# Reading an antibody interface on a Streptomyces VOC domain protein

The surface covered by this antibody Fv is a loop, rich in charged side chains, and the neighbouring strands of a VOC domain-containing protein from Streptomyces. All structures and binding outcomes here are computed, not measured.

Target sequence: MPLQMELVAITLDCPDPLALAAFYQQATGFEPHPKSDAEFAGLNREDGLFIGFQRVEDYRAPSWPGQIVLQQLHICFKVVESLDEAEARLLELGAGKPDHQPHGDRARVLTDPAGHPFCIDTR

Starting binder: VH: EVQLQQSGAELVRAGSSVKMSCKASGYTFTDYKMNWVKQRPGQGLEWIGYIYTRSGATKYNEKFKGKTTLTVDKSSSTAYMQLRSLTSEDSAVYFCARSDYRLGRDEFDYWGQGTTLTVSS VL: DISMTQGTSSLSARLGDRVTISCRASQDVKNYVNWYQQKPDGTVSLLIYYTNKLHSGVPSRFSGSGSGTDYSLTISTLEQEDIATYFCQQDYYLPLTFGGGTKLEIK

The predicted pose of the binder on its target:
């Protein structure tokens, strides 16, 4: 029998927690945690999931798909907009778009301002 | 076992300063914030502030800003609180308490035993 | 600042009674409510965090409930060692704030 587990939090390392939290807040509409500061910031989803951003010294961005600096994880967001509309908005907010796009028309990989890859997907 | 051992009781004159300590053991000191809490006799608890033990960055309750300074010594796993310009209003028991902030919460899961400060005129 | 109001400052009950201590926040604190016990010797310990999560080593007779602005701590079967003052605390907003405490006595 599997354990009775819930996913309650994930945390990304970054150089600037408030800036990274602002990017994801503007992208997702998730509620900023009122205790967010320059050392640690976060967003709350209504379902209870907490997304944290931890300041680390000497931060090195992931080199994905390269393996010199490994990605910490690869988040995928479902979007209701078209991929073109969602990408355009995310680039406007400060996302990057890596050359490597392994999902064809199904999803797109972008990077947040700290360089973490993430996907947008219409499914 | 997690322990927070606070320095002994202090009797000091009004107008002076005092610095009390909170020595941590049984866990990785730099993984937690250290909080400080004031309790006057027969009264409730007031949060003074916390310090990120890894970086030394602080956050204060506005009520205590200017009155208190929080510091840490990572090499000895010790947090310090200095109170200045002491008055009788500063006579209280002061607690340190740690919290793990990485889940968006700040419950104080372990507390020191308290340091009693008495300010005399 | 978020005020946390414990409506009862002192409460007497008999051994074996079910005891409920209430706490009201001045605004929604999103279930970020903790409960602490202060024994007569002054020692403070965590009982419940995030509304209803039991801290390690705390007896199962303690439980928490609530949402929004209204929260409570329940002791299902009061024991002698439960003589203490109980404080609620919210940890969603800064400054972190505590209730005024409820002193529990055995009659």
């Amino acid at each position: 029998m599997p354990l009775q587990m819930e996913l309650v939090a994930i945390t990304l390392d970054c150089p600037d927690p408030l800036a990274l939290a602002a990017f994801y807040q503007q992208a997702t509409g998730f509620e900023p945690h009122p205790k967010s500061d320059a050392e640690f910031a976060g967003l709350n989803r209504e379902d209870g999931l907490f997304i944290g951003f931890q300041r680390v010294e000497d931060y090195r961005a992931p080199s994905w798909p390269g393996q010199i600096v490994l990605q910490q994880l690869h988040i995928c967001f479902k979007v209701v907009e078209s991929l073109d509309e969602a990408e355009a908005r995310l680039l406007e907010l400060g996302a990057g778009k890596p050359d490597h796009q392994p999902h064809g028309d199904r999803a797109r990989v972008l990077t947040d301002p700290a360089g973490h890859p993430f996907c947008i997907d219409t499914r | 076992e997690v322990q927070l051992q606070q320095s002994g009781a202090e009797l000091v004159r009004a107008g002076s300063s005092v610095k009390m300590s909170c020595k941590a053991s049984g866990y990785t000191f730099t993984d937690y914030k250290m909080n400080w809490v004031k309790q006057r006799p027969g009264q409730g608890l007031e949060w003074i502030g916390y310090i990120y033990t890894r970086s030394g960055a602080t956050k204060y309750n506005e009520k205590f800003k200017g009155k208190t300074t929080l510091t840490v010594d990572k090499s000895s796993s010790t947090a310090y609180m200095q109170l200045r310009s002491l008055t009788s209003e500063d006579s209280a028991v002061y607690f340190c308490a740690r919290s793990d902030y990485r889940l968006g919460r700040d419950e104080f899961d372990y507390w020191g035993q308290g340091t009693t400060l008495t300010v005399s005129s | 600042d978020i005020s946390m109001t414990q409506g009862t400052s002192s409460l007497s009950a008999r051994l074996g009674d079910r005891v409920t201590i209430s706490c009201r926040a001045s605004q929604d604190v999103k279930n970020y409510v903790n409960w602490y016990q202060q024994k007569p010797d002054g020692t403070v310990s965590l009982l419940i965090y995030y509304t209803n999560k039991l801290h390690s080593g705390v007896p199962s007779r303690f439980s928490g409930s609530g949402s929004g602005t209204d929260y409570s701590l329940t002791i299902s079967t009061l024991e002698q060692e439960d003589i203490a003052t109980y404080f609620c605390q919210q940890d969603y907003y800064l400054p972190l704030t505590f209730g005024g405490g409820t002193k529990l006595e055995i009659k």

Numbering is sequential along each chain and follows no antibody scheme. Each variant is built on and compared with the baseline, the best design so far.

## Variant 1

Q: Does heavy-chain Y101R/L103H hurt predicted binding?

A: No, it helps, and this becomes the baseline. In CDR-H3, Y101 lies against target F40, whereas R101 hydrogen-bonds to target Q54. H103, like the leucine, only grazes target A9 and F50, and also brushes F40. Light-chain Y32 gains a hydrogen bond to target H33. The added polar contacts may help, but neither mutation is tested alone.

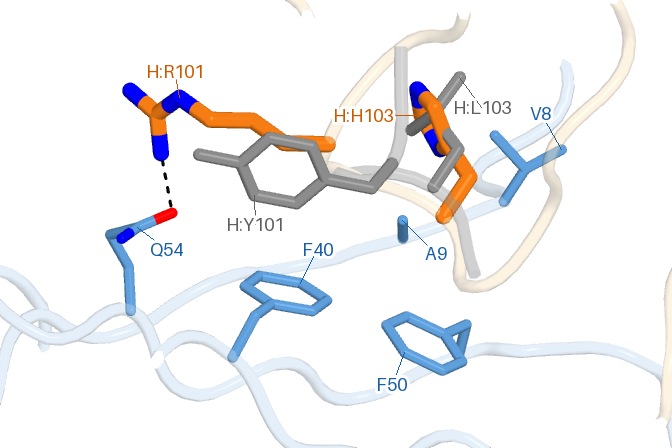
Heavy-chain Y101R/L103H near target F40, F50 and Q54, with old side chains gray, new ones orange and target residues blue. Each close-up shows one of several predicted models, with close polar atoms joined by dashes; the text follows the consensus of the predictions, so the two can differ.

## Variant 2

Q: If I introduce heavy-chain A57L/R101K and light-chain Y93L, does predicted binding go down?

A: Yes, it drops. The leucines, in CDR-H2 and CDR-L3, keep their predecessors' contacts with target E39 and P34, respectively. K101 loses the hydrogen bond to target Q54, and light-chain Y92 leaves target H33. Lysine may be a poor substitute for arginine's longer, branched tip.

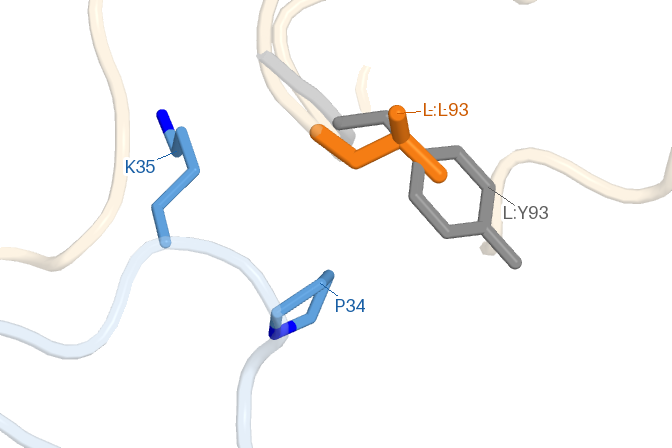
Light-chain Y93L beside target P34 and K35.

## Variant 3

Q: In the model, does heavy-chain R102I with light-chain D91A tighten or loosen the complex?

A: It loosens it greatly. In CDR-H3, R102 only skims target F40, while I102 gains a backbone hydrogen bond to target T11. In CDR-L3, A91 keeps the backbone bond to target K35. Light-chain Y32 loses its bond to target H33, but these contacts hardly explain so large a fall.

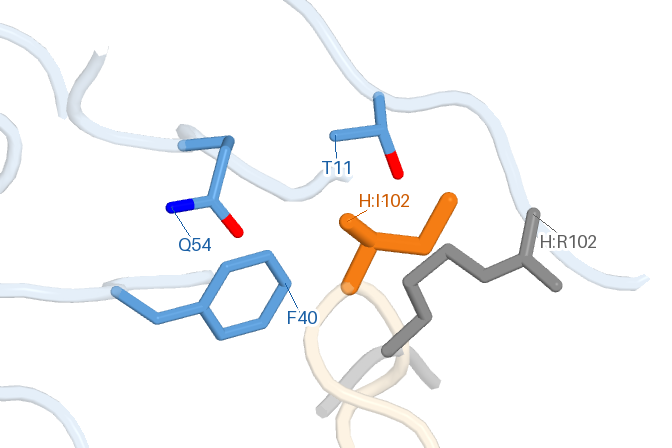
Heavy-chain R102I with target T11, F40 and Q54.

## Variant 4

Q: Does light-chain D91S give better predicted affinity than the baseline?

A: No, poorer affinity. The backbone hydrogen bond to target K35 survives, so the contacts offer no explanation. Aspartate's negative charge may suit the nearby lysine even without a steady salt bridge.

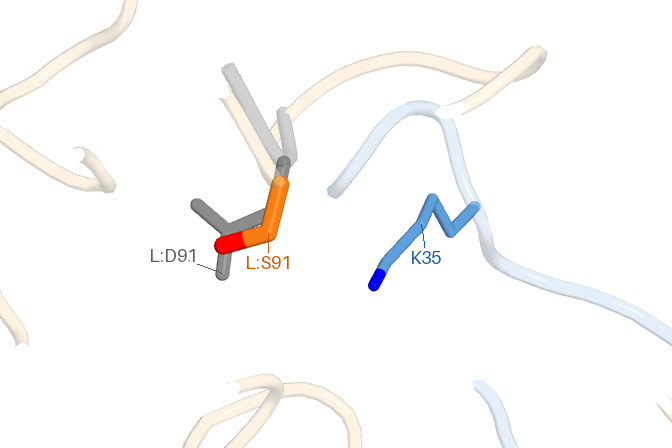
Light-chain D91S beside target K35.

## Variant 5

Q: Is heavy-chain K33I/A57Y/G104L predicted to be harmful or helpful?

A: Helpful, apparently, and all three carry forward. G104 offers only backbone hydrogen bonds, to target H33 and K35. L104 keeps the latter and nestles against target H33, K35, F40, A41 and F50. Y57 extends alanine's contact with target E39 to D37 and A38. Position 33, in CDR-H1, makes no lasting contact either way.

Heavy-chain Y50 gains a hydrogen bond to target D37, and R101 trades target Q54 for a salt bridge with D37. Heavy-chain K59 leaves target D37, and light-chain Y32 loses its bond to target N44. Fuller packing probably helps, though no single mutation can take the credit.

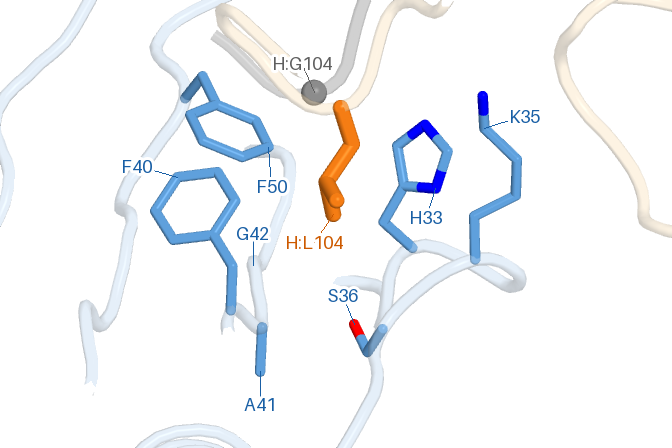
Heavy-chain G104L among target H33, K35, F40, A41 and F50.

## Variant 6

Q: Does heavy-chain Y50R/D106S with light-chain D91E hurt predicted binding?

A: Yes, badly. In CDR-H2, R50 replaces tyrosine's hydrogen bond to target D37 with a salt bridge and bonds to the backbone of target K35. E91 adds a salt bridge to K35, while S106 in CDR-H3 reduces one to a hydrogen bond. Heavy-chain R101 loses its bridge to target D37, so the new charge pairs may simply displace better ones.

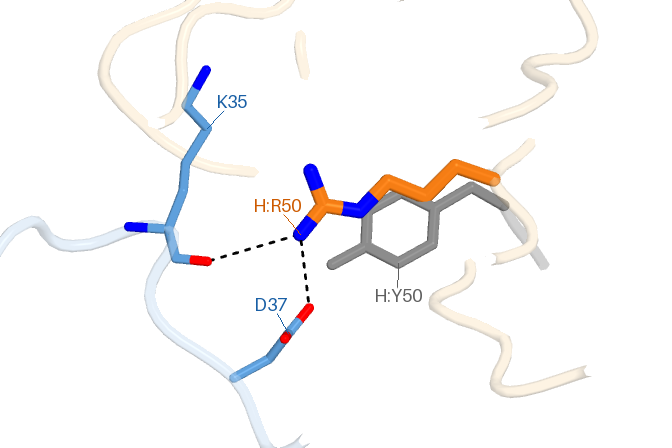
Heavy-chain Y50R with target K35 and D37.

## Variant 7

Q: If I introduce heavy-chain S55M/K59R and light-chain D91H, does predicted binding go down?

A: Yes, steeply. In CDR-H2, M55 swaps serine's hydrogen bond to target E39 for packing against target E39 and E57, and R59 merely brushes the target loop. H91 keeps the backbone bond to target K35 but lacks the negative charge. Both 55 and 91 plausibly become poorer partners for charged neighbours.

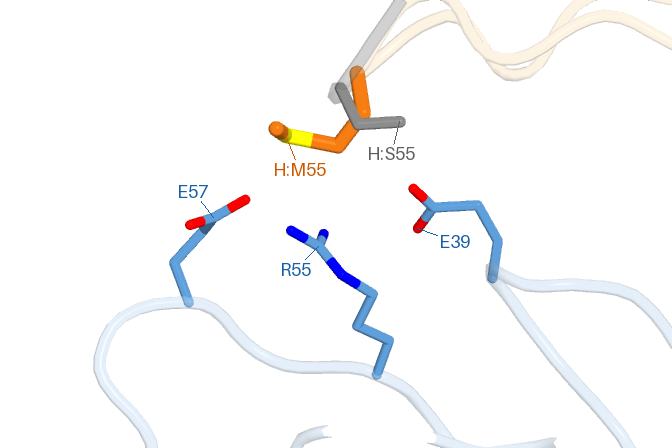
Heavy-chain S55M near target E39, R55 and E57.

## Variant 8

Q: In the model, does heavy-chain Y50V/R105S tighten or loosen the complex?

A: It loosens it. V50 has no hydroxyl and loses the hydrogen bond to target D37. Position 105, in CDR-H3, only grazes target K35 before and after. Heavy-chain K59 gains a salt bridge with target D37, which seems not to make up for the tyrosine.

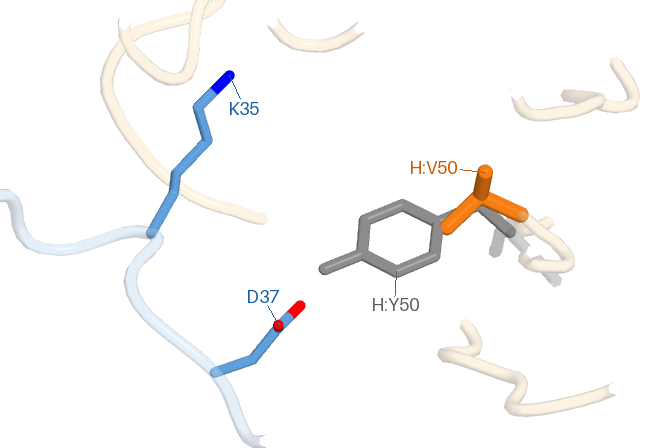
Heavy-chain Y50V with target K35 and D37.

## Variant 9

Q: Does heavy-chain R101Q give better predicted affinity than the baseline?

A: No, far poorer affinity. Arginine forms a salt bridge with target D37, while neutral glutamine holds no stable contact. Light-chain Y32 also loses its bond to target H33. This single mutation suggests that the bridge outweighs any repulsion between R101 and nearby target K35.

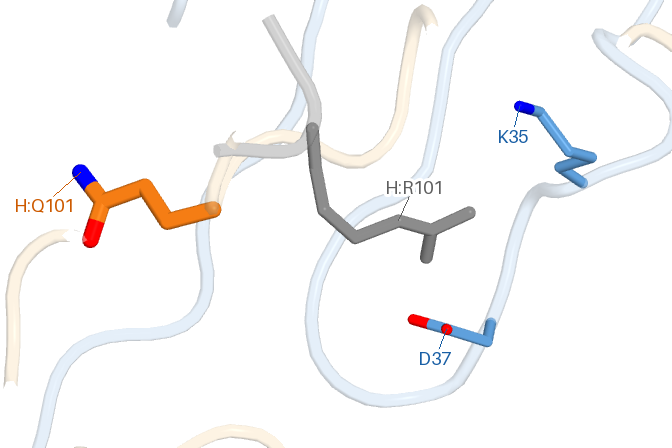
Heavy-chain R101Q with target K35 and D37.

## Variant 10

Q: Is light-chain Y32T predicted to be harmful or helpful?

A: Helpful, apparently, and it joins the baseline. In CDR-L1, Y32 rests on and hydrogen-bonds to target H33, whereas T32 has no lasting target contact. However, light-chain D91 gains a salt bridge with target K35, light-chain Y92 bonds to target N44, and heavy-chain L104 packs against target S36. Removing the ring may let neighbouring loops settle closer.

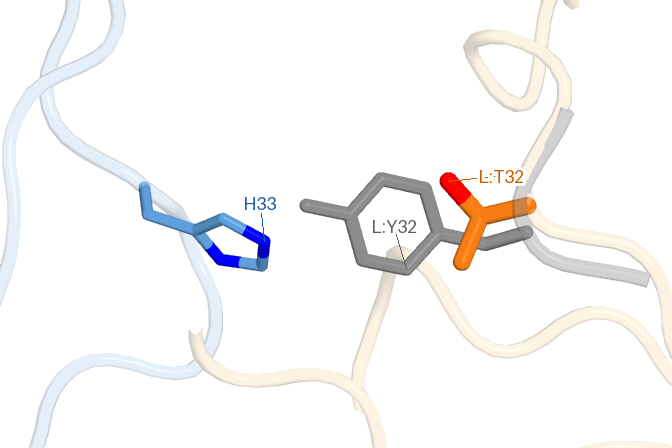
Light-chain Y32T beside target H33.

## Variant 11

Q: Does heavy-chain R101K/L104R hurt predicted binding?

A: Yes, severely. Despite its charge, K101 loses both the bridge to target D37 and a hydrogen bond to the backbone of target K35. R104 retains only target F50 from leucine's broad contacts, and heavy-chain H103 leaves target A9 and F50. A positive charge probably fits poorly between the target's aromatic rings and its K35.

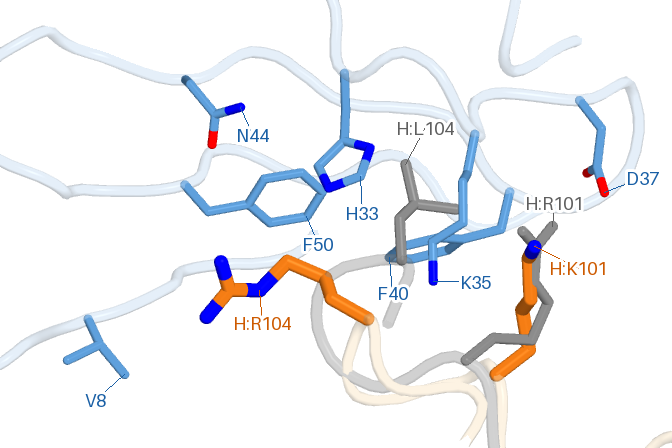
Heavy-chain R101K/L104R with target K35, D37, F40 and F50.

## Variant 12

Q: If I introduce heavy-chain Y50N/Y52N, does predicted binding go down?

A: Yes, sharply. Both CDR-H2 tyrosines hydrogen-bond to target D37, and Y52 also lies against target D37 and E39. N50 loses contact, N52 bonds only to E39, and heavy-chain Y57 lifts off target D37 and A38. Asparagine is polar but probably too short, and new salt bridges elsewhere do not compensate.

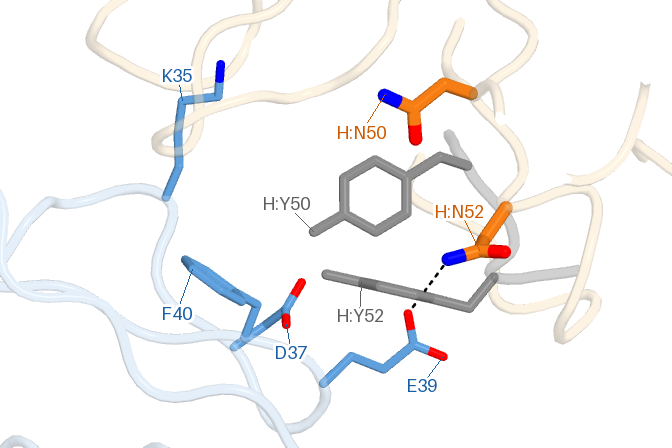
Heavy-chain Y50N/Y52N near target D37 and E39.

## Variant 13

Q: In the model, does heavy-chain Y50N/Y57R tighten or loosen the complex?

A: It loosens it considerably. N50 again loses target D37. R57 gains a salt bridge with target E39, but gives up tyrosine's packing on D37 and approaches the like charge of target R55. Weaker coverage of D37 and repulsion could both contribute.

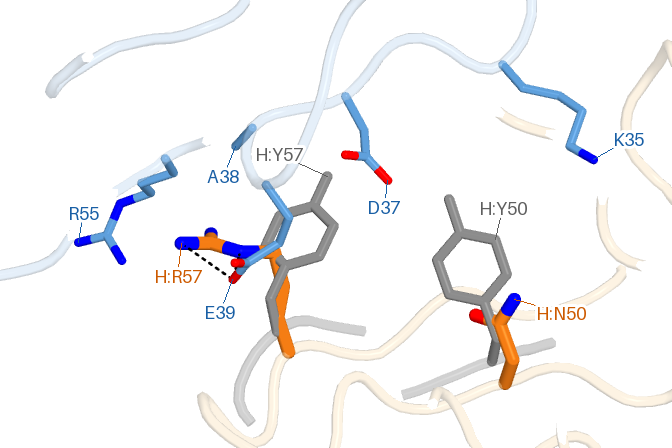
Heavy-chain Y50N/Y57R with target D37, E39 and R55.

## Variant 14

Q: Does heavy-chain Y52P/Y57A with light-chain Y93G give better predicted affinity than the baseline?

A: No, much poorer affinity. P52 and A57 lose the tyrosines' hold on the target stretch from D37 to E39, and G93 no longer covers target P34. Heavy-chain Y50 and S55 lose their hydrogen bonds too, suggesting that CDR-H2 disengages broadly.

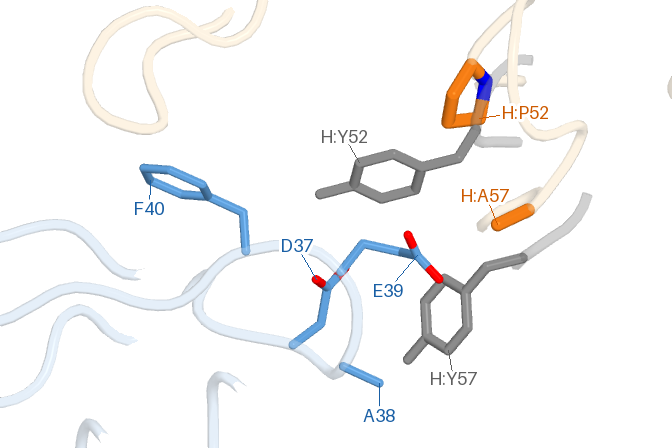
Heavy-chain Y52P/Y57A near target D37, A38 and E39.

## Variant 15

Q: Is heavy-chain Y57A/L104F predicted to be harmful or helpful?

A: Very harmful, apparently. A57 still touches target E39 but loses D37 and A38. F104 contacts the same target residues as leucine. The missing tyrosine is the visible loss, although a poorer fit for the bulkier phenylalanine cannot be excluded.

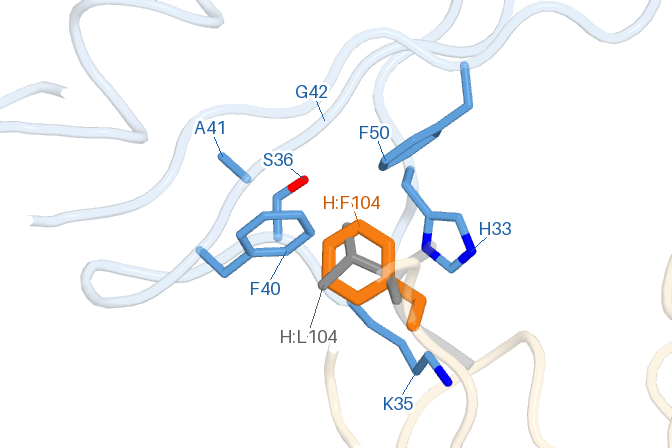
Heavy-chain L104F among target H33, K35, F40 and F50.

## Variant 16

Q: Does heavy-chain S55L with light-chain L96D hurt predicted binding?

A: Yes, greatly. L55 gives up the hydrogen bond to target E39 and touches target E57 instead. In CDR-L3, D96 replaces packing against target K35 with a salt bridge, while heavy-chain L104 loses its backbone bond to K35. That lysine may need nonpolar cover along its stem more than another acid.

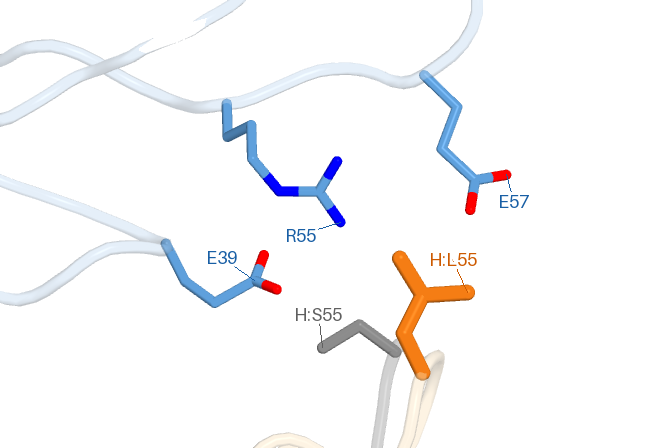
Heavy-chain S55L near target E39, R55 and E57.

## Variant 17

Q: If I introduce light-chain Y92F, does predicted binding go down?

A: No, it holds about steady, and the baseline keeps Y92. This CDR-L3 ring still lies against target H33 and P34, losing only the hydrogen bond to target N44. The hydroxyl appears dispensable.

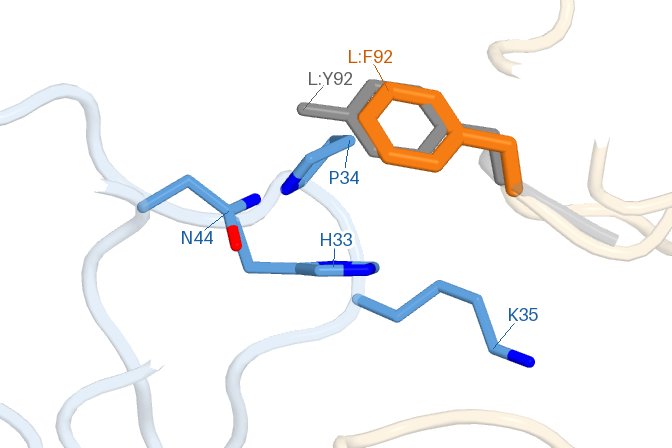
Light-chain Y92F with target H33, P34 and N44.

## What this target wants

The best design is variant 10, which carries heavy-chain K33I/A57Y/Y101R/L103H/G104L and light-chain Y32T. It is predicted to bind far better than the start, with a confidently modelled interface.

Final binder: VH: EVQLQQSGAELVRAGSSVKMSCKASGYTFTDYIMNWVKQRPGQGLEWIGYIYTRSGYTKYNEKFKGKTTLTVDKSSSTAYMQLRSLTSEDSAVYFCARSDRRHLRDEFDYWGQGTTLTVSS VL: DISMTQGTSSLSARLGDRVTISCRASQDVKNTVNWYQQKPDGTVSLLIYYTNKLHSGVPSRFSGSGSGTDYSLTISTLEQEDIATYFCQQDYYLPLTFGGGTKLEIK

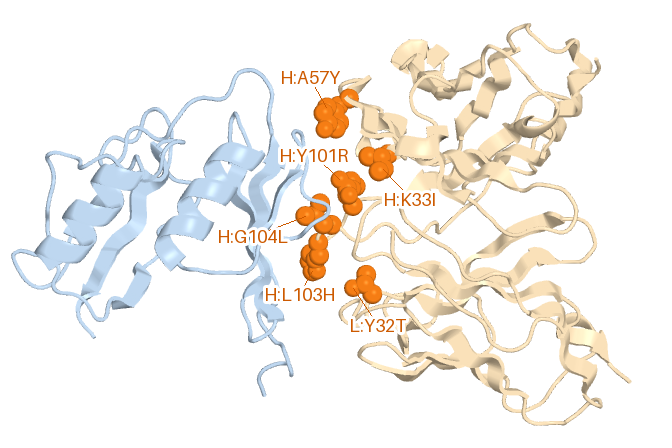
The final complex, with the target pale blue, the binder pale orange and side chains that differ from the start as orange spheres.

Around target D37 and E39, the predictions favor heavy-chain arginine at 101, tyrosines at 50, 52 and 57, and a small hydrogen-bond donor at 55. Around target K35, they favor aspartates at light-chain 91 and heavy-chain 106, with nonpolar cover from light-chain L94 and L96. Heavy-chain L104 suits the patch around target F40 and F50, with heavy-chain H103 alongside. Light-chain rings at 92 and 93 cover target P34, while light-chain 32 does better as threonine than as tyrosine.

Single mutations support heavy-chain R101 and light-chain D91 and T32; the other preferences rest on combined changes or modelled contacts. The predictions argue against shrinking the CDR-H2 tyrosines, putting a greasy residue at heavy-chain 55 or a charge at heavy-chain 104, and adding salt bridges at the expense of existing packing and hydrogen bonds.